# Side-chain swaps in a minibinder against a Paenibacillus LytTR-type protein

The target is an HTH LytTR-type domain-containing protein from an unclassified Paenibacillus.

Target sequence: MEIIGVKIEGRTGEEADFVIFPIHSVNYISMFSIGKSAEPLPAFHTTNGSYVPIVTLRDLSVALKQFGFTYYDKSTLVNKNRIKGRKRDKGVLIVTFVDNSEIAVAGRSRYR

Starting binder sequence: MDKEEFLRRLRKTLKEEIKSMKGLTPEDRKALNKAKDLIMKMASKTYDRFGGEISEEDFNQLAKGFIKAMKLDLAYAREKR

Folding the sequences together gives this model.
């Protein structure tokens, strides 16, 4: 399943700001805001960059579960199929993805 | 719908969305119109990628996404000021 999104960083105001990426390439999803007054937006983080989706997928939560996403923090969905390793470090869970990128999260718990 | 109709309806939809927005400065309107022009270019390429006719539901989903992209460009423009 492919997603059309716009770059969060390195924006030029040109066509290259729009990127098509497969959902299975996404390591994790978090929420971000532009400035103080903007509504939080979902950021899809891939090896090649981070994007805000512009195509609204019907029943996105069902699709995300099918591709192995689960909550590892209150507002962070992690793609289990992209995990290389996990370890506890000083009370947080460090998740390493197949591209060697890392995030720190509370860990899988009662978040649904 | 064919490509010509898709692009015509999307441009109309984006124009109407800008008209419905409140509290826009002249600079905001300039940013929105610039984003709209870019979006029309990308919508043309998006149509070519899907091939064939786009259903009414597919149009509604794409239009909502492009409106979000336009509003994101506005938010970035406001942060630069």

All structures and changes in binding described here are computed, and none is measured.

## Tyrosine in place of Leu38, leucine in place of Phe66

In the starting binder, the first baseline, Leu38 on helix 2 lies against the target's Glu14, Glu15 and Phe18, while Phe66 on helix 3 meets target Ile54. The candidate is a poorer predicted binder and is dropped. It has no reliable pose, so crowding by tyrosine and lost packing at 66 both remain possible causes.

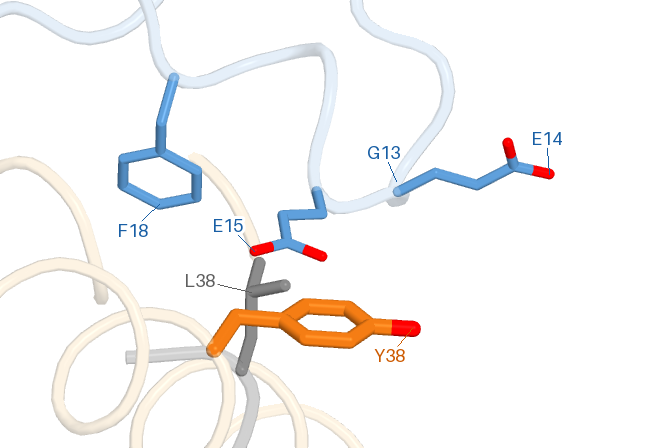
Tyrosine in place of Leu38 near target Glu14, Glu15 and Phe18, with the old side chain gray, the new one orange and target residues blue. Each close-up shows one of several predicted models, with close polar atoms joined by dashes; the discussion ignores those that don't recur across predictions.

## Aspartate in place of Leu72, glutamate in place of Asp73

On binder helix 3, Leu72 contacts target Ile34 and Val52, and Asp73 forms a salt bridge with target Arg11. The pair of swaps is computed to be unfavorable. Its placement is uncertain, but a carboxylate among hydrophobic side chains is a plausible cost at 72.

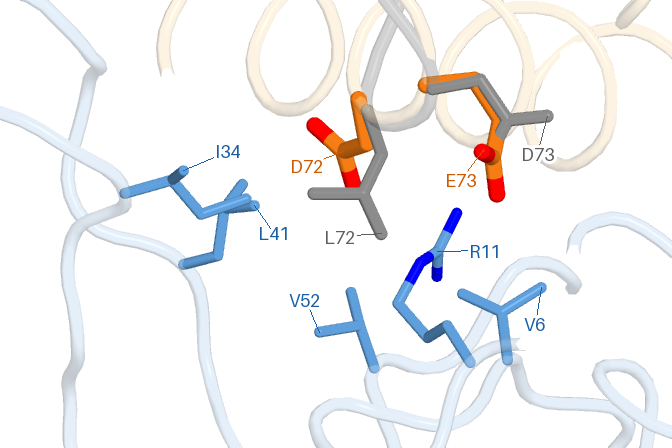
Aspartate 72 and glutamate 73, overlaid on the baseline pose near target Arg11, Ile34 and Val52.

## Serine in place of Phe66

This swap replaces only the binder ring that rests on target Ile54. The candidate is predicted to bind more weakly. No dependable complex emerges; small, polar serine probably cannot supply the ring's packing, whether against the target or within the binder.

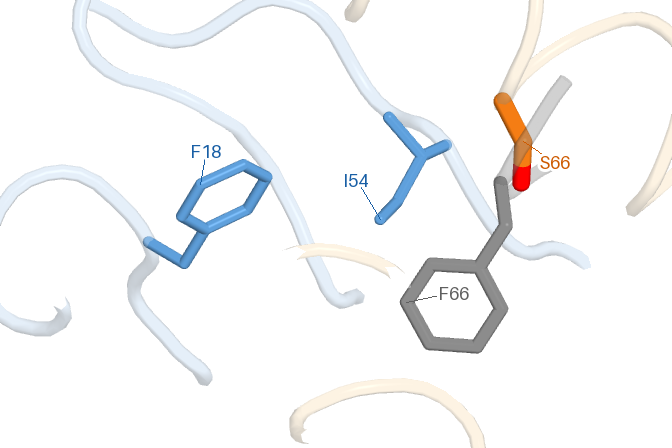
Serine in place of Phe66, with target Phe18 and Ile54.

## Asparagine in place of Met42, lysine in place of Glu57

The binder's Met42, on helix 2, touches target Glu15 and Phe18, and its Glu57, on helix 3, pairs with target Arg58. Predicted binding is about unchanged, and the baseline stays. Asn42 still reaches Phe18, while Lys57 finds no lasting partner. The salt bridge to Arg58 seems dispensable, unless the swaps offset each other.

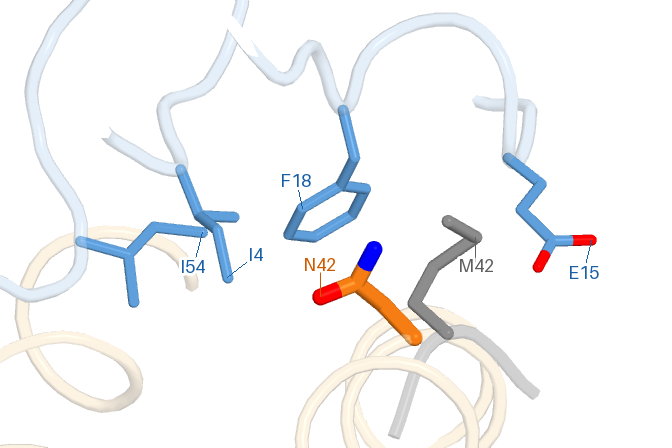
Asparagine in place of Met42, with target Ile4, Glu15, Phe18 and Ile54.

## Glutamine in place of Met42, aspartate in place of Lys45

Both binder residues meet target Glu15, Met42 by packing and Lys45 through a salt bridge. This candidate is inferior by the score. Its pose is unresolved, though exchanging a positive charge for a negative one beside Glu15 could turn attraction into repulsion.

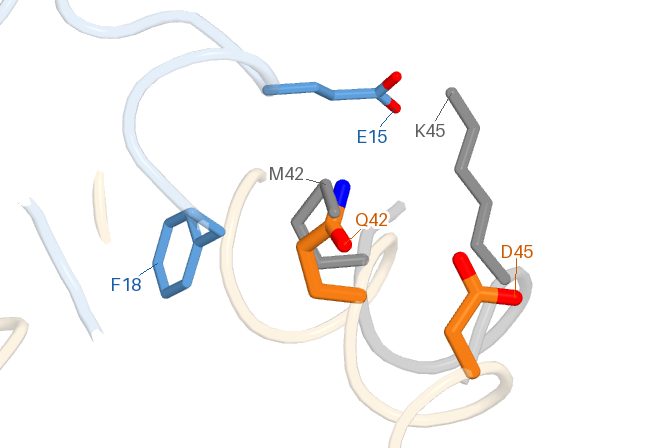
Glutamine 42 and aspartate 45, with target Glu15 and Phe18.

## Arginine in place of Ile39, glycine in place of Glu79

Ile39 on binder helix 2 only grazes target Phe18, and Glu79, near the end of helix 3, leans on target Ile34. Together the swaps are computed to be unfavorable, with no trustworthy pose. Arginine brings charge toward a hydrophobic surface, while glycine removes a side chain and tends to loosen helices; either could be responsible.

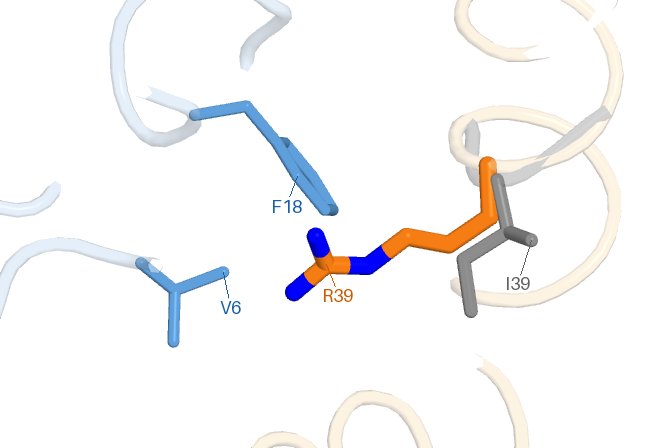
Arginine in place of Ile39, overlaid on the baseline pose near target Val6 and Phe18.

## Aspartate in place of Arg49, threonine in place of Glu79

The binder's Arg49, on helix 2, pairs with target Glu2 and lies across Ile20, while its Glu79 contacts target Ile34. The result is a poorer predicted binder that cannot be placed with confidence. Aspartate may repel Glu2 and fall short of Ile20, although threonine, a weak helix former, could also contribute.

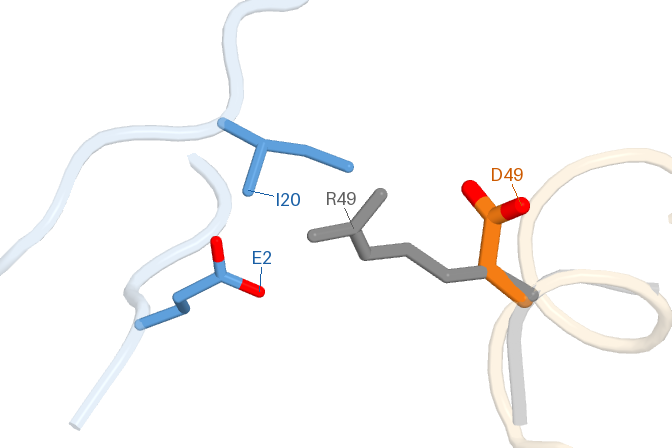
Aspartate in place of Arg49, overlaid on the baseline pose near target Glu2 and Ile20.

## Asparagine in place of Gln61, glycine in place of Asp73

Along binder helix 3, Gln61 brushes target Ile54 and Thr56, and Asp73 pairs with target Arg11. The candidate is predicted to bind more weakly. The pose is uncertain, but glycine cannot form that salt bridge and may destabilize the helix, which seems costlier than shortening a marginal amide.

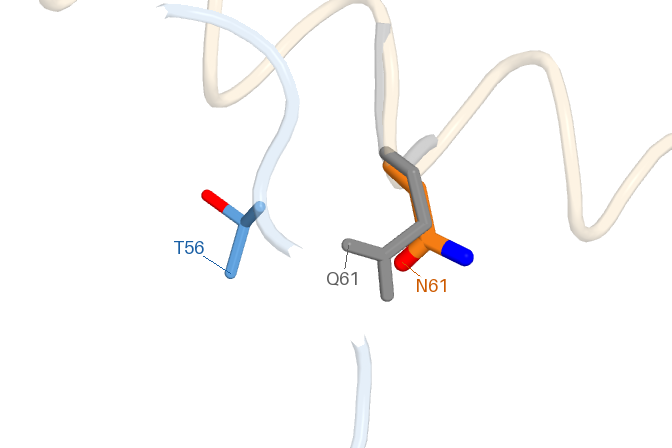
Asparagine in place of Gln61, overlaid on the baseline pose near target Thr56.

## Methionine in place of Lys45, isoleucine in place of Glu79

Hydrophobic side chains replace the binder's Lys45, the partner of target Glu15, and its Glu79, which sits against target Ile34. By the score, the candidate is inferior. No reliable pose shows why, although methionine can offer Glu15 neither a positive charge nor a hydrogen-bond donor.

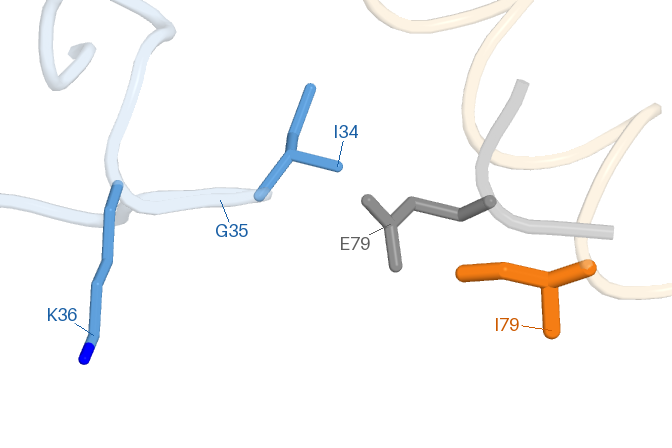
Isoleucine in place of Glu79, with target Ile34, Gly35 and Lys36.

## Proline in place of Ala75, aspartate in place of Glu79

Ala75 and Glu79, a turn apart on binder helix 3, both touch the target's loop residue Ile34. The combination is computed to be unfavorable and gives no settled complex. Proline lacks the backbone hydrogen a helix needs and may distort this stretch; the shorter aspartate may also lose reach.

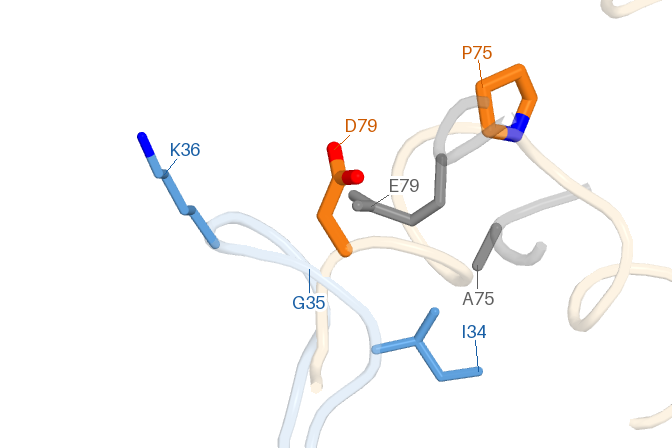
Proline 75 and aspartate 79, overlaid on the baseline pose near target Ile34, Gly35 and Lys36.

## Methionine in place of Leu38, arginine in place of Ala69

The binder's Leu38 and Ala69 approach target Phe18 from different helices, with Leu38 also touching Glu14 and Glu15. This candidate is a poorer predicted binder. Its contacts cannot be read reliably, but burying arginine's charge beside Phe18 looks more disruptive than exchanging leucine for methionine.

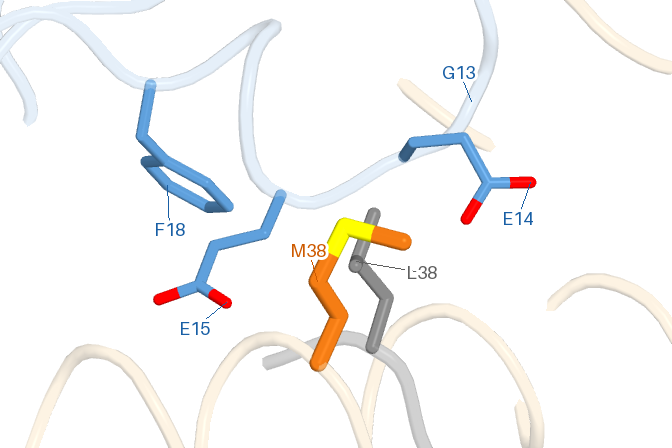
Methionine in place of Leu38, with target Gly13, Glu14, Glu15 and Phe18.

## Phenylalanine in place of Met42, lysine in place of Leu72

In the binder, Met42 contacts target Glu15 and Phe18, and Leu72 covers target Ile34 and Val52. Binding is predicted to be weaker, so the starting design remains the baseline. There is no convincing pose. Both charged replacements for Leu72 have accompanied a loss, suggesting that this site prefers a hydrocarbon.

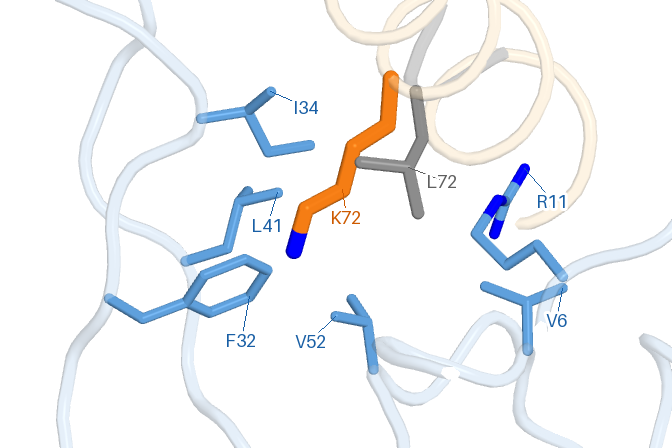
Lysine in place of Leu72, overlaid on the baseline pose near target Val6, Ile34 and Val52.

## Leucine in place of Ile39, phenylalanine in place of Met42

The binder's Ile39 sits at the edge of target Phe18, while its Met42 touches both Phe18 and Glu15. The candidate is a better predicted binder and becomes the baseline.

Leu39 now packs against Phe18. Phe42 spreads over the target's strand residues Ile4, Phe18, Val19 and Ile20 and makes a backbone hydrogen bond to Glu15. Elsewhere, binder Lys34 hydrogen-bonds to the backbone of target Gly13, and binder Tyr76 reaches target Phe32. Broader hydrophobic coverage probably helps, though neither swap is isolated. The result also casts suspicion on Lys72 in the preceding candidate, which shares Phe42.

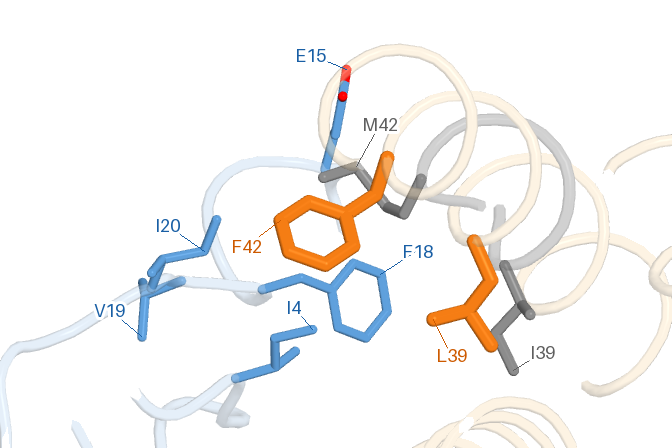
Leucine 39 and phenylalanine 42, with target Ile4, Glu15, Phe18, Val19 and Ile20.

## Alanine in place of Leu38, phenylalanine in place of Tyr76

Binder Leu38 now lies against target Glu14 and Glu15. On helix 3, binder Tyr76 contacts target Ile8, Arg11, Phe32 and Ile34 and hydrogen-bonds to the Ile8 backbone. The candidate is predicted to bind much more tightly, and both swaps join the baseline.

Ala38 keeps only Glu14, while Phe76 retains Arg11, Phe32 and Ile34 but leaves Ile8. The hydrogen bonds from binder Lys34 and Phe42 also disappear, whereas binder Lys68 and Ala69 gain contact with target Ile54 and Phe18, respectively. Trimming a side chain and a hydroxyl may let the helices settle more closely, but the credit cannot be divided.

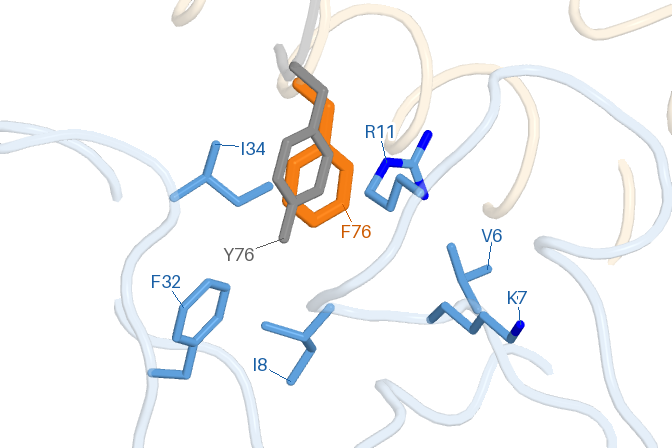
Phenylalanine in place of Tyr76, with target Ile8, Arg11, Phe32 and Ile34.

## Alanine in place of Lys34, histidine in place of Lys45

On binder helix 2, Lys34 touches target Gly13 and Lys45 forms its salt bridge with target Glu15. The swaps are computed to be roughly neutral and are not kept. Ala34 has no steady contact, while His45 hydrogen-bonds to Glu15. The Gly13 contact appears expendable, and a hydrogen-bond donor may suffice at 45.

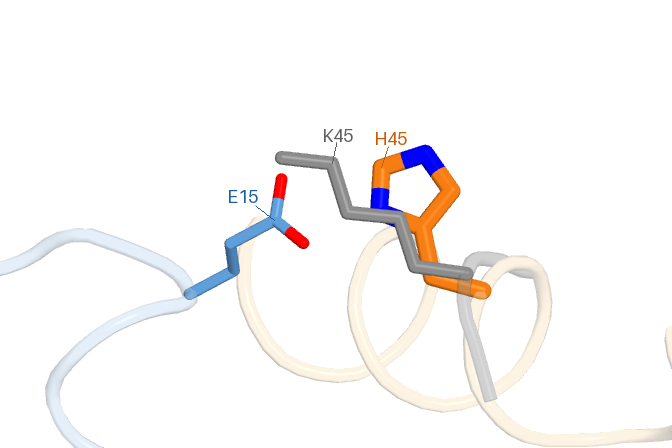
Histidine in place of Lys45, with target Glu15.

## Leucine in place of Gly65, methionine in place of Glu79

On binder helix 3, Gly65 makes slight contact with target Ile54, and Glu79 rests on target Ile34 and Gly35. The candidate is inferior by the score and is set aside.

Leu65 packs against Ile54, Met79 preserves both loop contacts, and binder Phe76 reaches target Ile8. However, binder Lys68 loses Ile54 and a hydrogen bond to the target's Pro53 backbone, and binder Phe50 leaves target Ile4. Leucine may displace a useful neighbor, or losing glutamate's charge may matter.

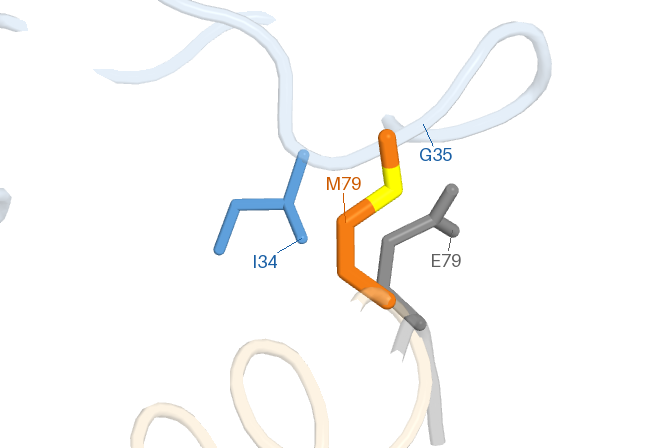
Methionine in place of Glu79, with target Ile34 and Gly35.

## Leucine in place of Ala69

The methyl group of binder Ala69, midway along helix 3, touches target Phe18 and Ile54. This single swap is computed to be strongly favorable and is carried into the baseline.

Leu69 keeps both contacts and extends to the target's strand residues Gly5 and Val6. It probably fills a hydrophobic hollow that alanine leaves partly empty and that would suit the earlier arginine poorly. The gain comes despite binder Thr46 losing target Ile20 and binder Phe50 losing target Ile4.

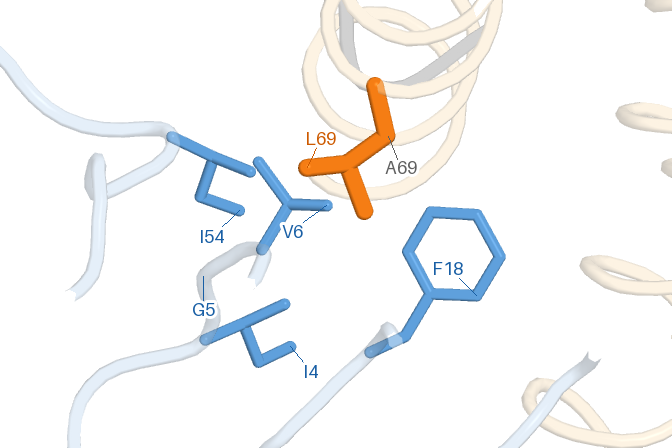
Leucine in place of Ala69, with target Gly5, Val6, Phe18 and Ile54.

## Leucine in place of Glu79

Binder Glu79, which lies along target Ile34 and Gly35, is now exchanged alone. The candidate is a far poorer predicted binder and is discarded.

Leu79 loses Ile34 and only skims Gly35. Packing alone may not explain the preference, since methionine keeps both contacts in a candidate that also declines. Glutamate's length and charge may suit this loop, which includes target Lys36, although no salt bridge is seen.

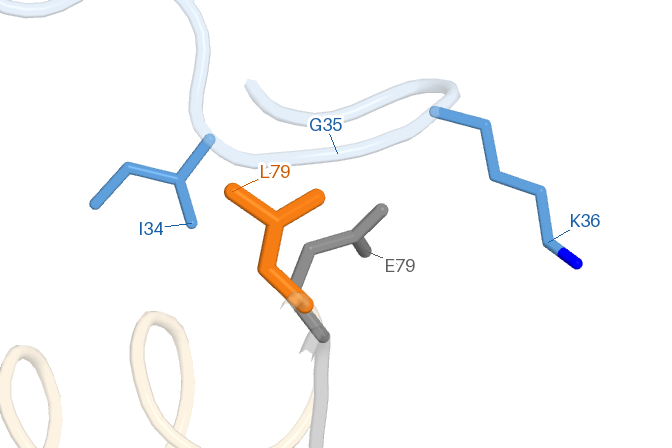
Leucine in place of Glu79, with target Ile34, Gly35 and Lys36.

## Arginine in place of Lys34, serine in place of Asp73

The binder's Lys34 contacts target Gly13, while its Asp73 pairs with target Arg11 and touches Phe18. The candidate is predicted to bind much more weakly, and the baseline stands.

Arg34 keeps Gly13 and adds a hydrogen bond to the target's Thr12 backbone, but Ser73 loses the salt bridge and scarcely reaches Phe18. Binder Phe50 regains target Ile4, while binder Phe42 loses target Ile20. The missing salt bridge is the likelier cause, though the swaps are not separated.

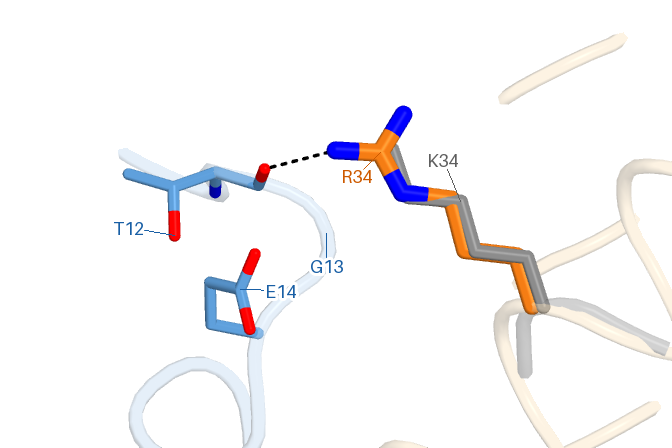
Arginine in place of Lys34, with target Thr12, Gly13 and Glu14.

## The resulting design and what the target favors

The best design carries Ala38, Leu39, Phe42, Leu69 and Phe76. It is predicted to bind much more tightly than the starting binder, with a confidently modelled interface.

Final binder sequence: MDKEEFLRRLRKTLKEEIKSMKGLTPEDRKALNKAKDALMKFASKTYDRFGGEISEEDFNQLAKGFIKLMKLDLAFAREKR

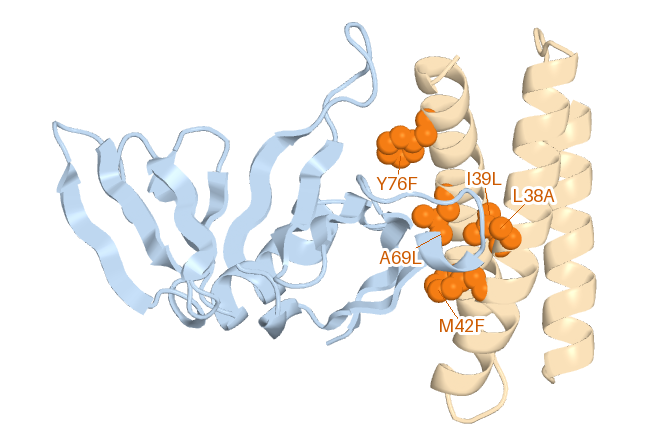
The final complex, with the target pale blue, the binder pale orange and the changed side chains as orange spheres.

The predictions favor hydrophobic coverage of the target's strands around Phe18. On the binder, that means leucine at 39, phenylalanine at 42 spanning target Ile4 to Ile20, leucine at 69 reaching target Gly5, Val6 and Ile54, and leucine at 72 against target Val6 and Val52. Leu69 is the only gain isolated by a single swap. Alanine at 38 and phenylalanine at 76 are favored together, and Phe66 is worth retaining.

Around this core, the predictions favor keeping binder Arg49 opposite target Glu2, Asp73 opposite target Arg11, a hydrogen-bond donor at 45 near target Glu15, and Glu79 along target Ile34 and Gly35. They argue against leucine at 79 and serine at 66 and, less directly because the swaps come in pairs, against charges at 39, 69 or 72, acids at 45 or 49, and new glycines or prolines in helix 3.